Q: How can a binder cover exposed leucines and a phenylalanine while also satisfying the arginines and aspartates around them? That is the problem at this site on an anti-sigma factor antagonist from Bacillota.

The target is: MGKMEETGIFEIREDCLLVHMPEEVDHHTTKSIRRLADHYLLDNRVQQIVFDFADTMFMDSSGIGLLSGRNARIACFGGRTIVINANPRIRKLLQIAGLQDQVCIMDEI

The starting minibinder is: MSIEEAKRILEEAKRVIERGPPSPSDVEPLKRAAGLVAALQGLPAEEAREGLERRLEELRRKRSEEQLEALLELLAERIEDVLEELEAEEAAQ

Modelled complex:
């Protein structure tokens, strides 16, 4: 029997799904993150998705697509996407992609 | 569970979704598929079944047709991902 609870990468606090992003956010790492996020999006307990970039050094277009796609989906359910701990490089990528006006960027929740 | 049985459960859920808004009798096939998708992706199956049921009931109560459609599209996309993996696995045998 596998683990019944997720530790280290995902946690749920009240109505918020906290996703700890990896050091590199690329095509490989975004597959499992997408699947896990979508799993929790089927549940009405999740009204907010928080992407925590504290350890993230690099993100490519796959990561932008992940954020954009998850934001569009949770918005359909009236929810929000939040980005925390993004360093200046990640913030710049979000700005270039136009996501800064779609998601809430803050230092912590 | 065999690949053939898994595909049958997932295809049944796809047919339910394609028919339009689910009736109360349609909930069980959808829950079964949601649980199976979660299990095959290494995620908690019971959590997926219960979560889908709660969300379907909430959206039906609110008569939120657009959000119900979005939820079913999400489930259909997850089902298709797994069906593609199962077919690839079957072909590799």
């Amino acid at each position: 029997m596998g683990k019944m609870e997720e530790t280290g990468i995902f946690e749920i606090r009240e109505d918020c799904l906290l996703v700890h992003m990896p050091e590199e956010v690329d095509h490989h790492t975004t597959k499992s993150i997408r699947r896990l996020a979508d799993h929790y999006l089927l549940d009405n307990r999740v009204q907010q998705i928080v992407f925590d970039f504290a350890d993230t050094m690099f993100m490519d277009s796959s990561g932008i697509g992940l954020l954009s796609g998850r934001n569009a989906r949770i918005a359909c359910f009236g929810g929000r996407t939040i980005v925390i701990n993004a360093n200046p490089r990640i913030r710049k990528l979000l700005q270039i992609a136009g996501l800064q006006d779609q998601v809430c960027i803050m230092d912590e929740i | 569970m065999s690949i053939e049985e898994a595909k049958r459960i997932l295809e049944e859920a796809k047919r339910v979704i394609e028919r339009g808004p689910p009736s109360p009798s349609d909930v069980e096939p959808l829950k079964r598929a949601a649980g199976l998708v979660a299990a095959l992706q290494g995620l908690p199956a019971e959590e997926a079944r219960e979560g889908l049921e709660r969300r379907l009931e909430e959206l039906r109560r609110k008569r939120s047709e657009e959000q119900l459609e979005a939820l079913l599209e999400l489930l259909a996309e997850r089902i298709e991902d797994v069906l593609e993996e199962l077919e690839a696995e079957e072909a590799a045998q």

A: Each step alters the template, the best design so far, and is compared with it. All structures and shifts in binding come from prediction, not measurement.

Q: What comes of changing the binder's glutamate 47 to proline and leucine 75 to methionine?

A: The design ranks lower. In helix 3, Pro47 gives up a hydrogen bond to target His39 and a salt bridge to Arg45. In helix 4, Met75 loses a faint contact with target Leu42.

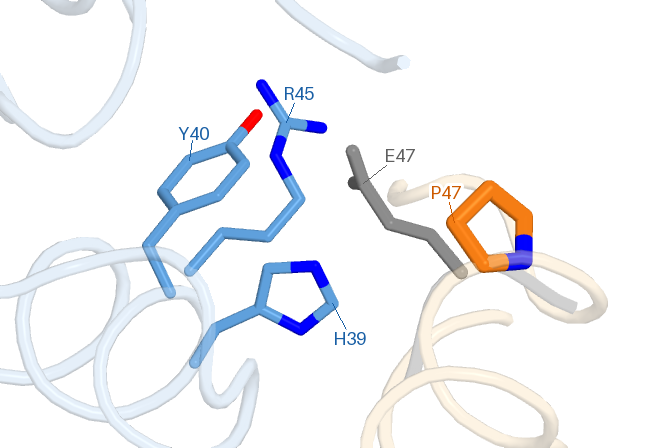
Glutamate 47 (gray) to proline (orange), with target His39, Tyr40 and Arg45 (blue). Dashes in these pictures mark polar contacts in a single prediction; a bond that most other predictions lack is treated as absent in the text.

Q: And alanine 38 to asparagine, arginine 55 to aspartate and alanine 70 to glycine?

A: That ranks far lower, with no reliable placement on the target. The template's Arg55, in helix 3, hydrogen-bonds to the backbone of target Leu41 and Asp43. Aspartate cannot donate such bonds, though the other changes may also matter.

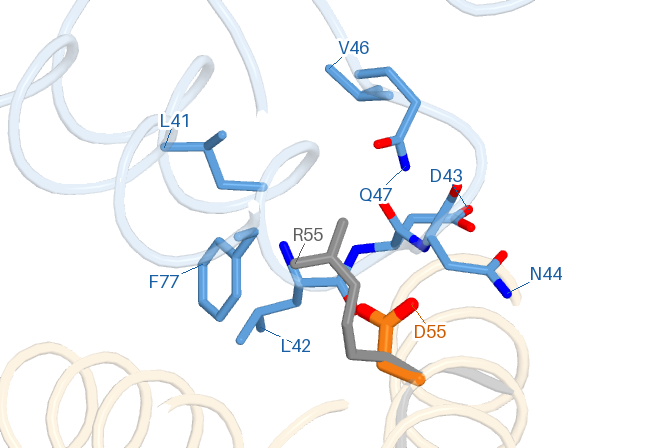
Arginine 55 to aspartate, overlaid on the template's pose, near target Leu41, Asp43 and Asn44.

Q: What about alanine 38 to isoleucine, leucine 43 to glutamate and arginine 55 to isoleucine?

A: It ranks far lower, and its position is uncertain. Isoleucine cannot supply Arg55's hydrogen bonds either, and a charge replaces the loop leucine that lay against target Leu36 and His39.

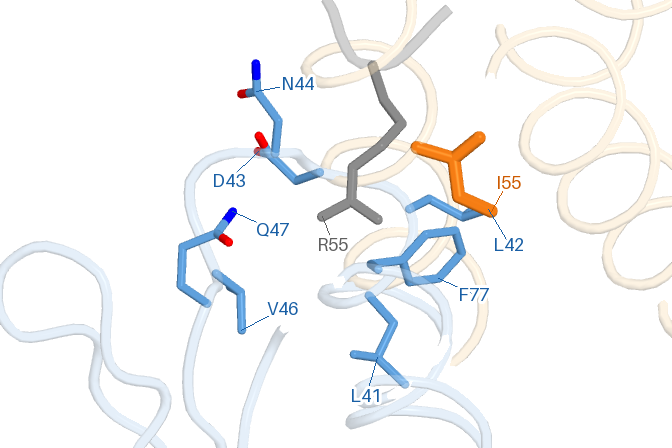
Arginine 55 to isoleucine, overlaid on the template's pose, near target Leu41, Asp43 and Phe77.

Q: Glutamine 67 to leucine, alanine 70 to tyrosine and glutamate 77 to aspartate?

A: These helix 4 changes rank lower. Tyr70 still meets target Cys76 and Phe77, and Asp77 still pairs with target Arg73. Leu67 loses the hydrogen bond to target Cys76's backbone and the contact with Phe77, a plausible cost.

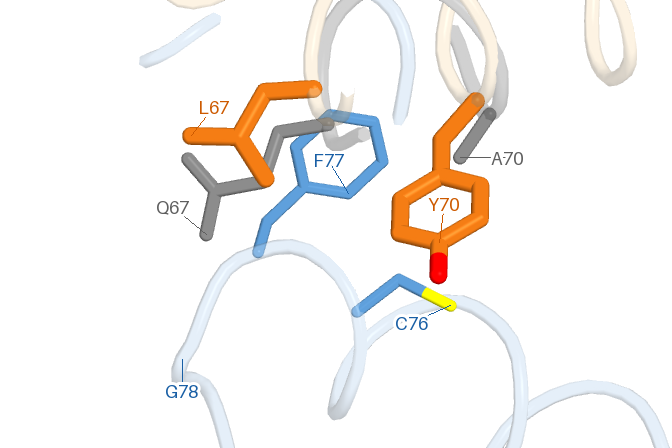
Alanine 70 to tyrosine and glutamine 67 to leucine, beside target Cys76 and Phe77.

Q: How does arginine 54 to tyrosine fare?

A: It ranks far lower, yielding no dependable complex. Arg54 in helix 3 forms a salt bridge with target Asp43, despite nearby Arg45. Either the lost charge or the ring's bulk could be responsible.

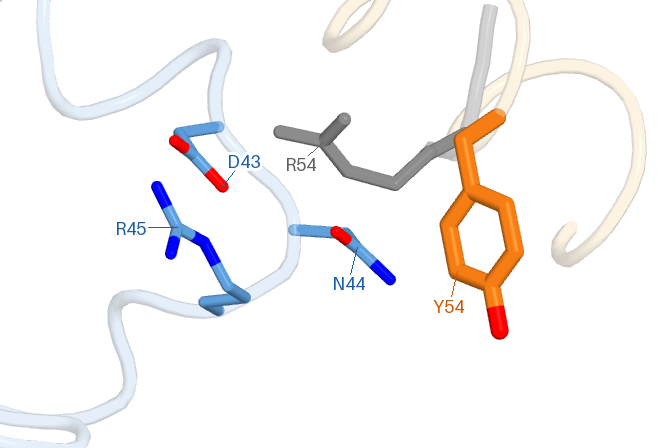
Arginine 54 to tyrosine, with target Asp43, Asn44 and Arg45.

Q: And glutamate 58 to leucine with leucine 74 to tyrosine?

A: This step also ranks far lower, without a trustworthy pose. Leu74 in helix 4 nestles among target Asp38, Leu41, Leu42 and Arg73, where tyrosine may not fit. Leucine also cannot make Glu58's hydrogen bond to target Asn44.

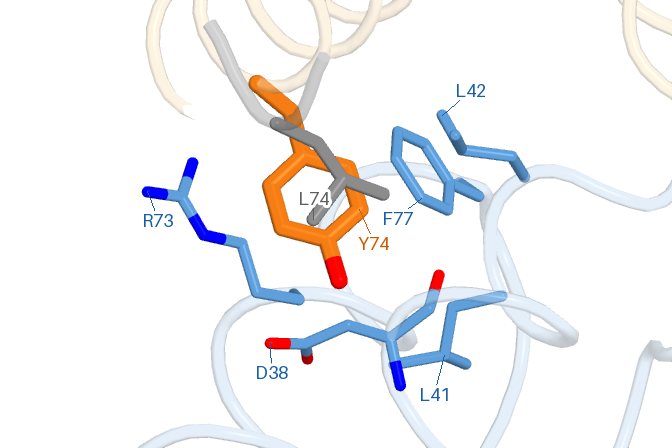
Leucine 74 to tyrosine, among target Asp38, Leu41, Leu42 and Arg73.

Q: What does glutamate 85 to aspartate do?

A: The design ranks higher and becomes the template. Both acids form a salt bridge from helix 4 to target Arg35, so the contacts do not explain the gain.

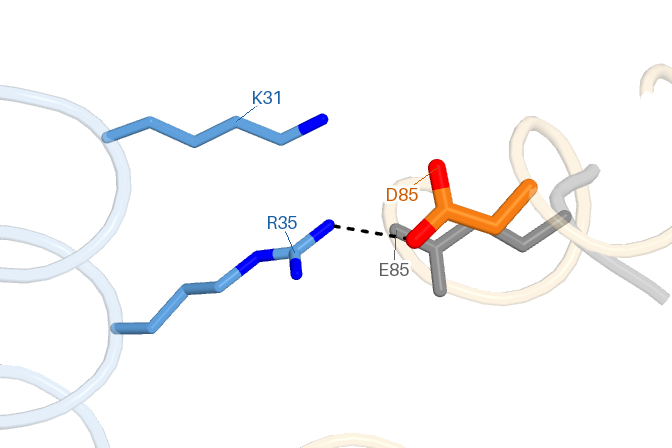
Glutamate 85 to aspartate, with target Lys31 and Arg35.

Q: Glutamate 47 to aspartate, alanine 48 to tyrosine and leucine 59 to asparagine?

A: Together they rank far lower. Tyr48 spreads over target His39, Tyr40, Leu42 and Asp43, but Asp47 loses the hydrogen bond to His39, and binder Arg54 loses its salt bridge. The new ring may displace helix 3.

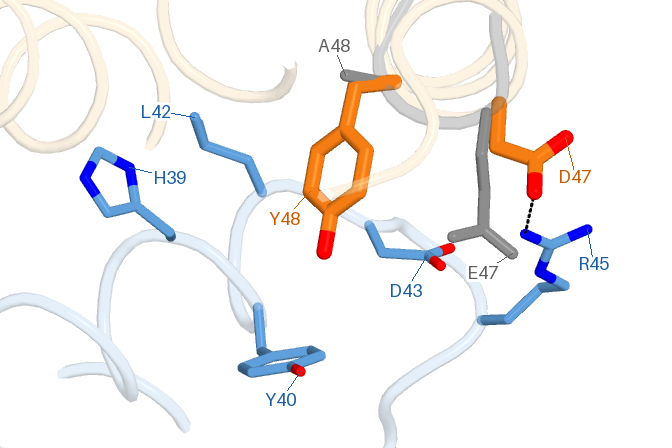
Alanine 48 to tyrosine and glutamate 47 to aspartate, with the old binder overlaid on the new pose, near target His39, Tyr40 and Arg45.

Q: How about alanine 34 to lysine?

A: It ranks lower. Lys34 reaches from helix 2 to target Leu42 and Asp43, adding a salt bridge. However, binder Gln41, Leu43 and Glu47 lose contacts with target Arg35, Leu36 and His39 respectively, which may outweigh it.

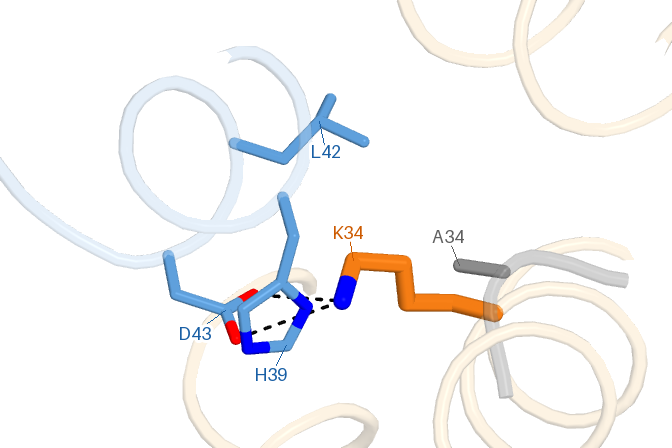
Alanine 34 to lysine, with target His39, Leu42 and Asp43.

Q: And glutamine 67 to tyrosine, leucine 71 to methionine and leucine 74 to tyrosine?

A: The result ranks far lower and cannot be placed reliably. The template's Leu71 and Leu74 together cover target Leu41, Leu42 and Phe77. Crowding by Tyr74 is again plausible, though no step isolates it.

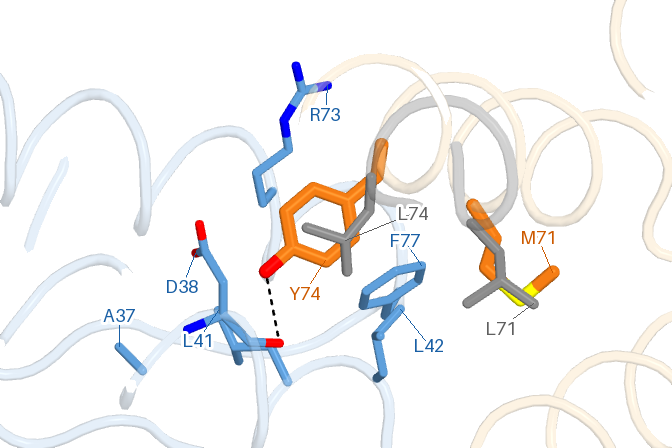
Leucine 74 to tyrosine and leucine 71 to methionine, with target Leu41, Leu42 and Phe77.

Q: What follows from lysine 7 to isoleucine, glutamine 41 to aspartate and arginine 78 to valine?

A: This ranks higher, and all three enter the template. In helix 2, Gln41 merely rested against target Arg35, whereas Asp41 forms a salt bridge with it and a hydrogen bond to target His39. Val78 keeps arginine's contacts with target Asp38, His39 and Leu42. Its smaller size may allow a closer fit, since binder Val37 and Leu75 now settle against the target. Ile7 lies outside the interface.

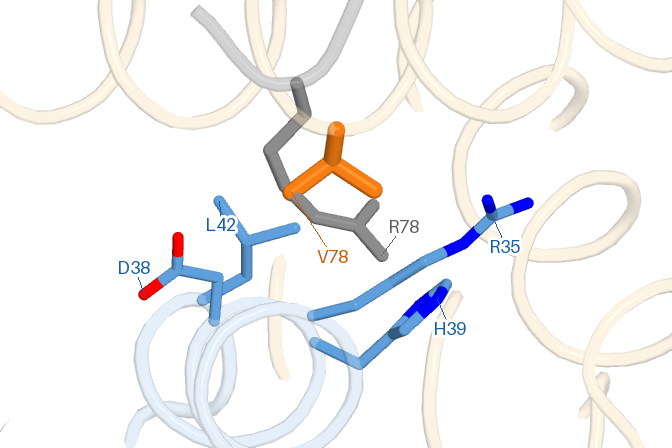
Arginine 78 to valine, with target Asp38, His39 and Leu42.

Q: Aspartate 41 to glutamine with leucine 74 to asparagine?

A: That pair ranks far lower, leaving the pose in doubt. It removes the charge facing target Arg35 and puts a polar amide where leucine covered target Leu41 and Leu42. Both probably hurt.

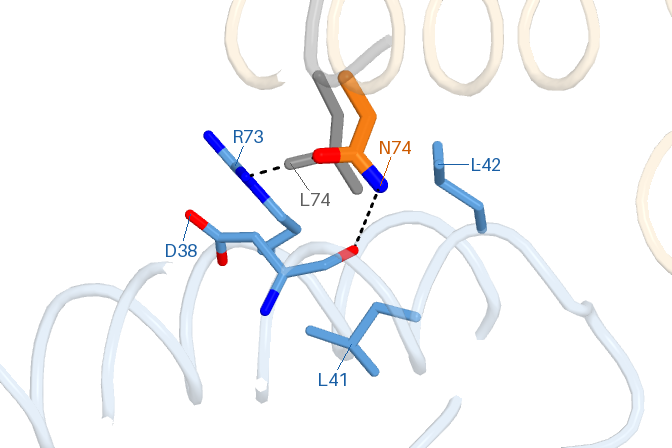
Leucine 74 to asparagine, among target Asp38, Leu41, Leu42 and Arg73.

Q: What about arginine 54 to lysine and leucine 75 to asparagine?

A: Again the design ranks far lower, with no convincing placement. The template's Arg54 now lies against target Asn44, and its Leu75 against target Leu42. Lysine keeps the charge, so lost hydrophobic cover is a tempting explanation, but position 54 may need arginine itself.

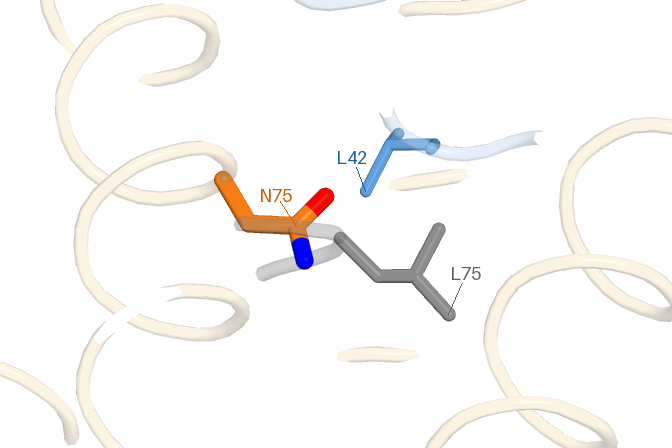
Leucine 75 to asparagine, beside target Leu42.

Q: And glutamate 47 to methionine with aspartate 81 to glutamate?

A: It ranks lower. Neutral Met47 forfeits the salt bridge to target Arg45. Glu81 still pairs with target Arg34 but leaves Arg35, and binder Val78 slips off target Leu42.

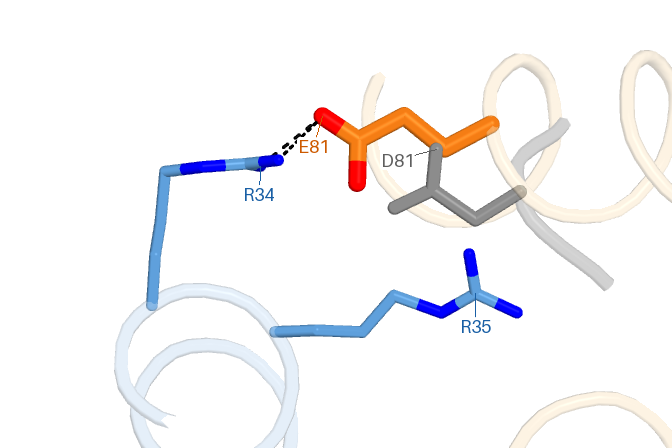
Aspartate 81 to glutamate, with target Arg34 and Arg35.

Q: Leucine 43 to tyrosine, arginine 55 to leucine and glutamine 67 to phenylalanine?

A: This step ranks lower. Tyr43 gains hydrogen bonds to target Asp43 and Arg45, but those from binder Arg55 and Gln67 to the target's backbone disappear. The hydrophobic replacements still touch target Phe77, which apparently does not compensate.

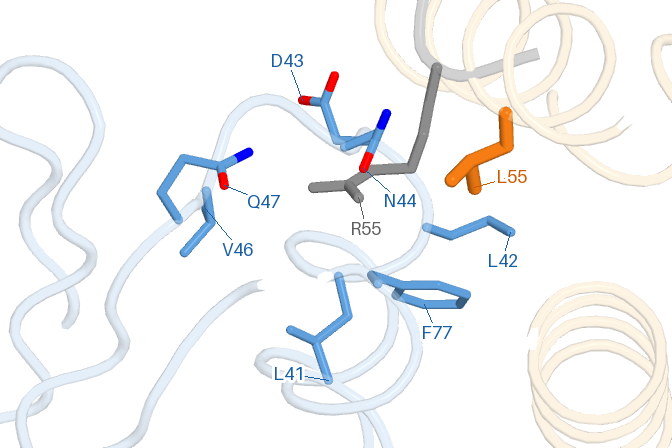
Arginine 55 to leucine, with target Leu42, Asn44 and Phe77.

Q: How do leucine 10 to alanine, lysine 31 to alanine and leucine 36 to valine fare?

A: They rank about level, so the template stays. These positions in helices 1 and 2 make no lasting target contact before or after.

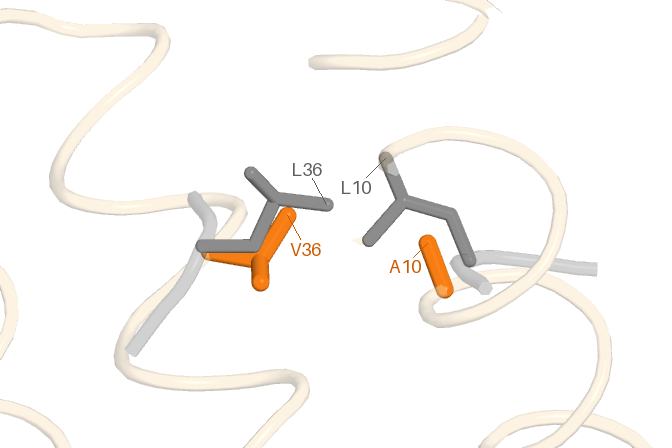
Leucine 10 to alanine and leucine 36 to valine, with no target residue near enough to draw.

Q: What does aspartate 41 to tryptophan do?

A: The design ranks lower. Trp41 leans on target Arg35 but loses the salt bridge and the hydrogen bond to target His39. This suggests that a small acid serves better here than a broad ring.

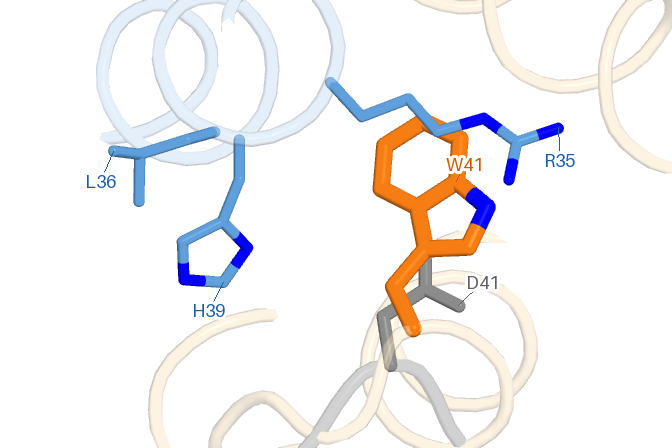
Aspartate 41 to tryptophan, with target Arg35, Leu36 and His39.

Q: And glutamate 58 to serine with leucine 59 to phenylalanine?

A: The pair ranks higher and is kept. Phe59 reaches from helix 3 to target Phe77, where leucine made no steady contact. Binder Leu74 also meets that ring as Gln67 leaves it. Ser58 only grazes target Asn44, so aromatic contact is a plausible explanation, though the changes are not separated.

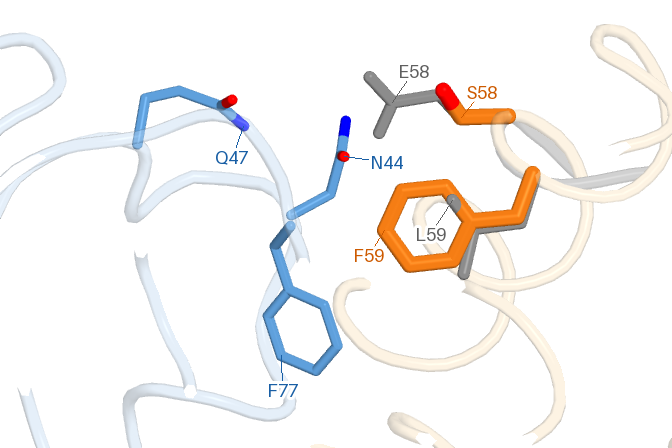
Glutamate 58 to serine and leucine 59 to phenylalanine, with target Asn44, Gln47 and Phe77.

Q: Which design is best overall?

A: The one carrying Ile7, Asp41, Ser58, Phe59, Val78 and Asp85. It ranks far higher than the start, and its interface is confidently predicted.

Its sequence is: MSIEEAIRILEEAKRVIERGPPSPSDVEPLKRAAGLVAALDGLPAEEAREGLERRLESFRRKRSEEQLEALLELLAEVIEDVLEDLEAEEAAQ

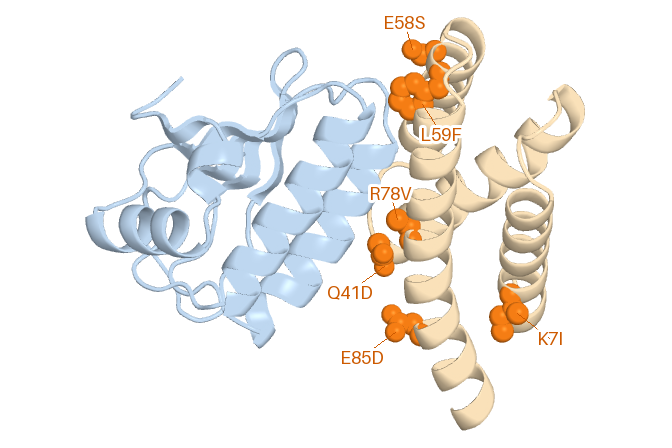
The final complex, with the target pale blue, the binder pale orange and the changed side chains as orange spheres.

Q: So what does this target want from a binder?

A: The predictions favor a hydrophobic center: binder Leu71, Leu74, Leu75 and Val78 around target Leu42, Phe59 against target Phe77, and Leu43 over target Leu36, His39 and Tyr40. Around it they favor acids facing arginines. Binder Asp41 and Asp85 pair with target Arg35, Asp81 with Arg34, Glu47 with Arg45, and Glu77 with Arg73. They also favor keeping binder Arg55 and Gln67 as hydrogen-bond donors to the target's backbone, and Arg54 beside target Asn44.

They disfavor designs with tyrosine at binder position 54 or 74, asparagine at 74 or 75, tryptophan at 41, or no arginine at 55, though much of that evidence comes from combined changes. New contacts that cost existing ones, as with binder Lys34, also tend to rank lower.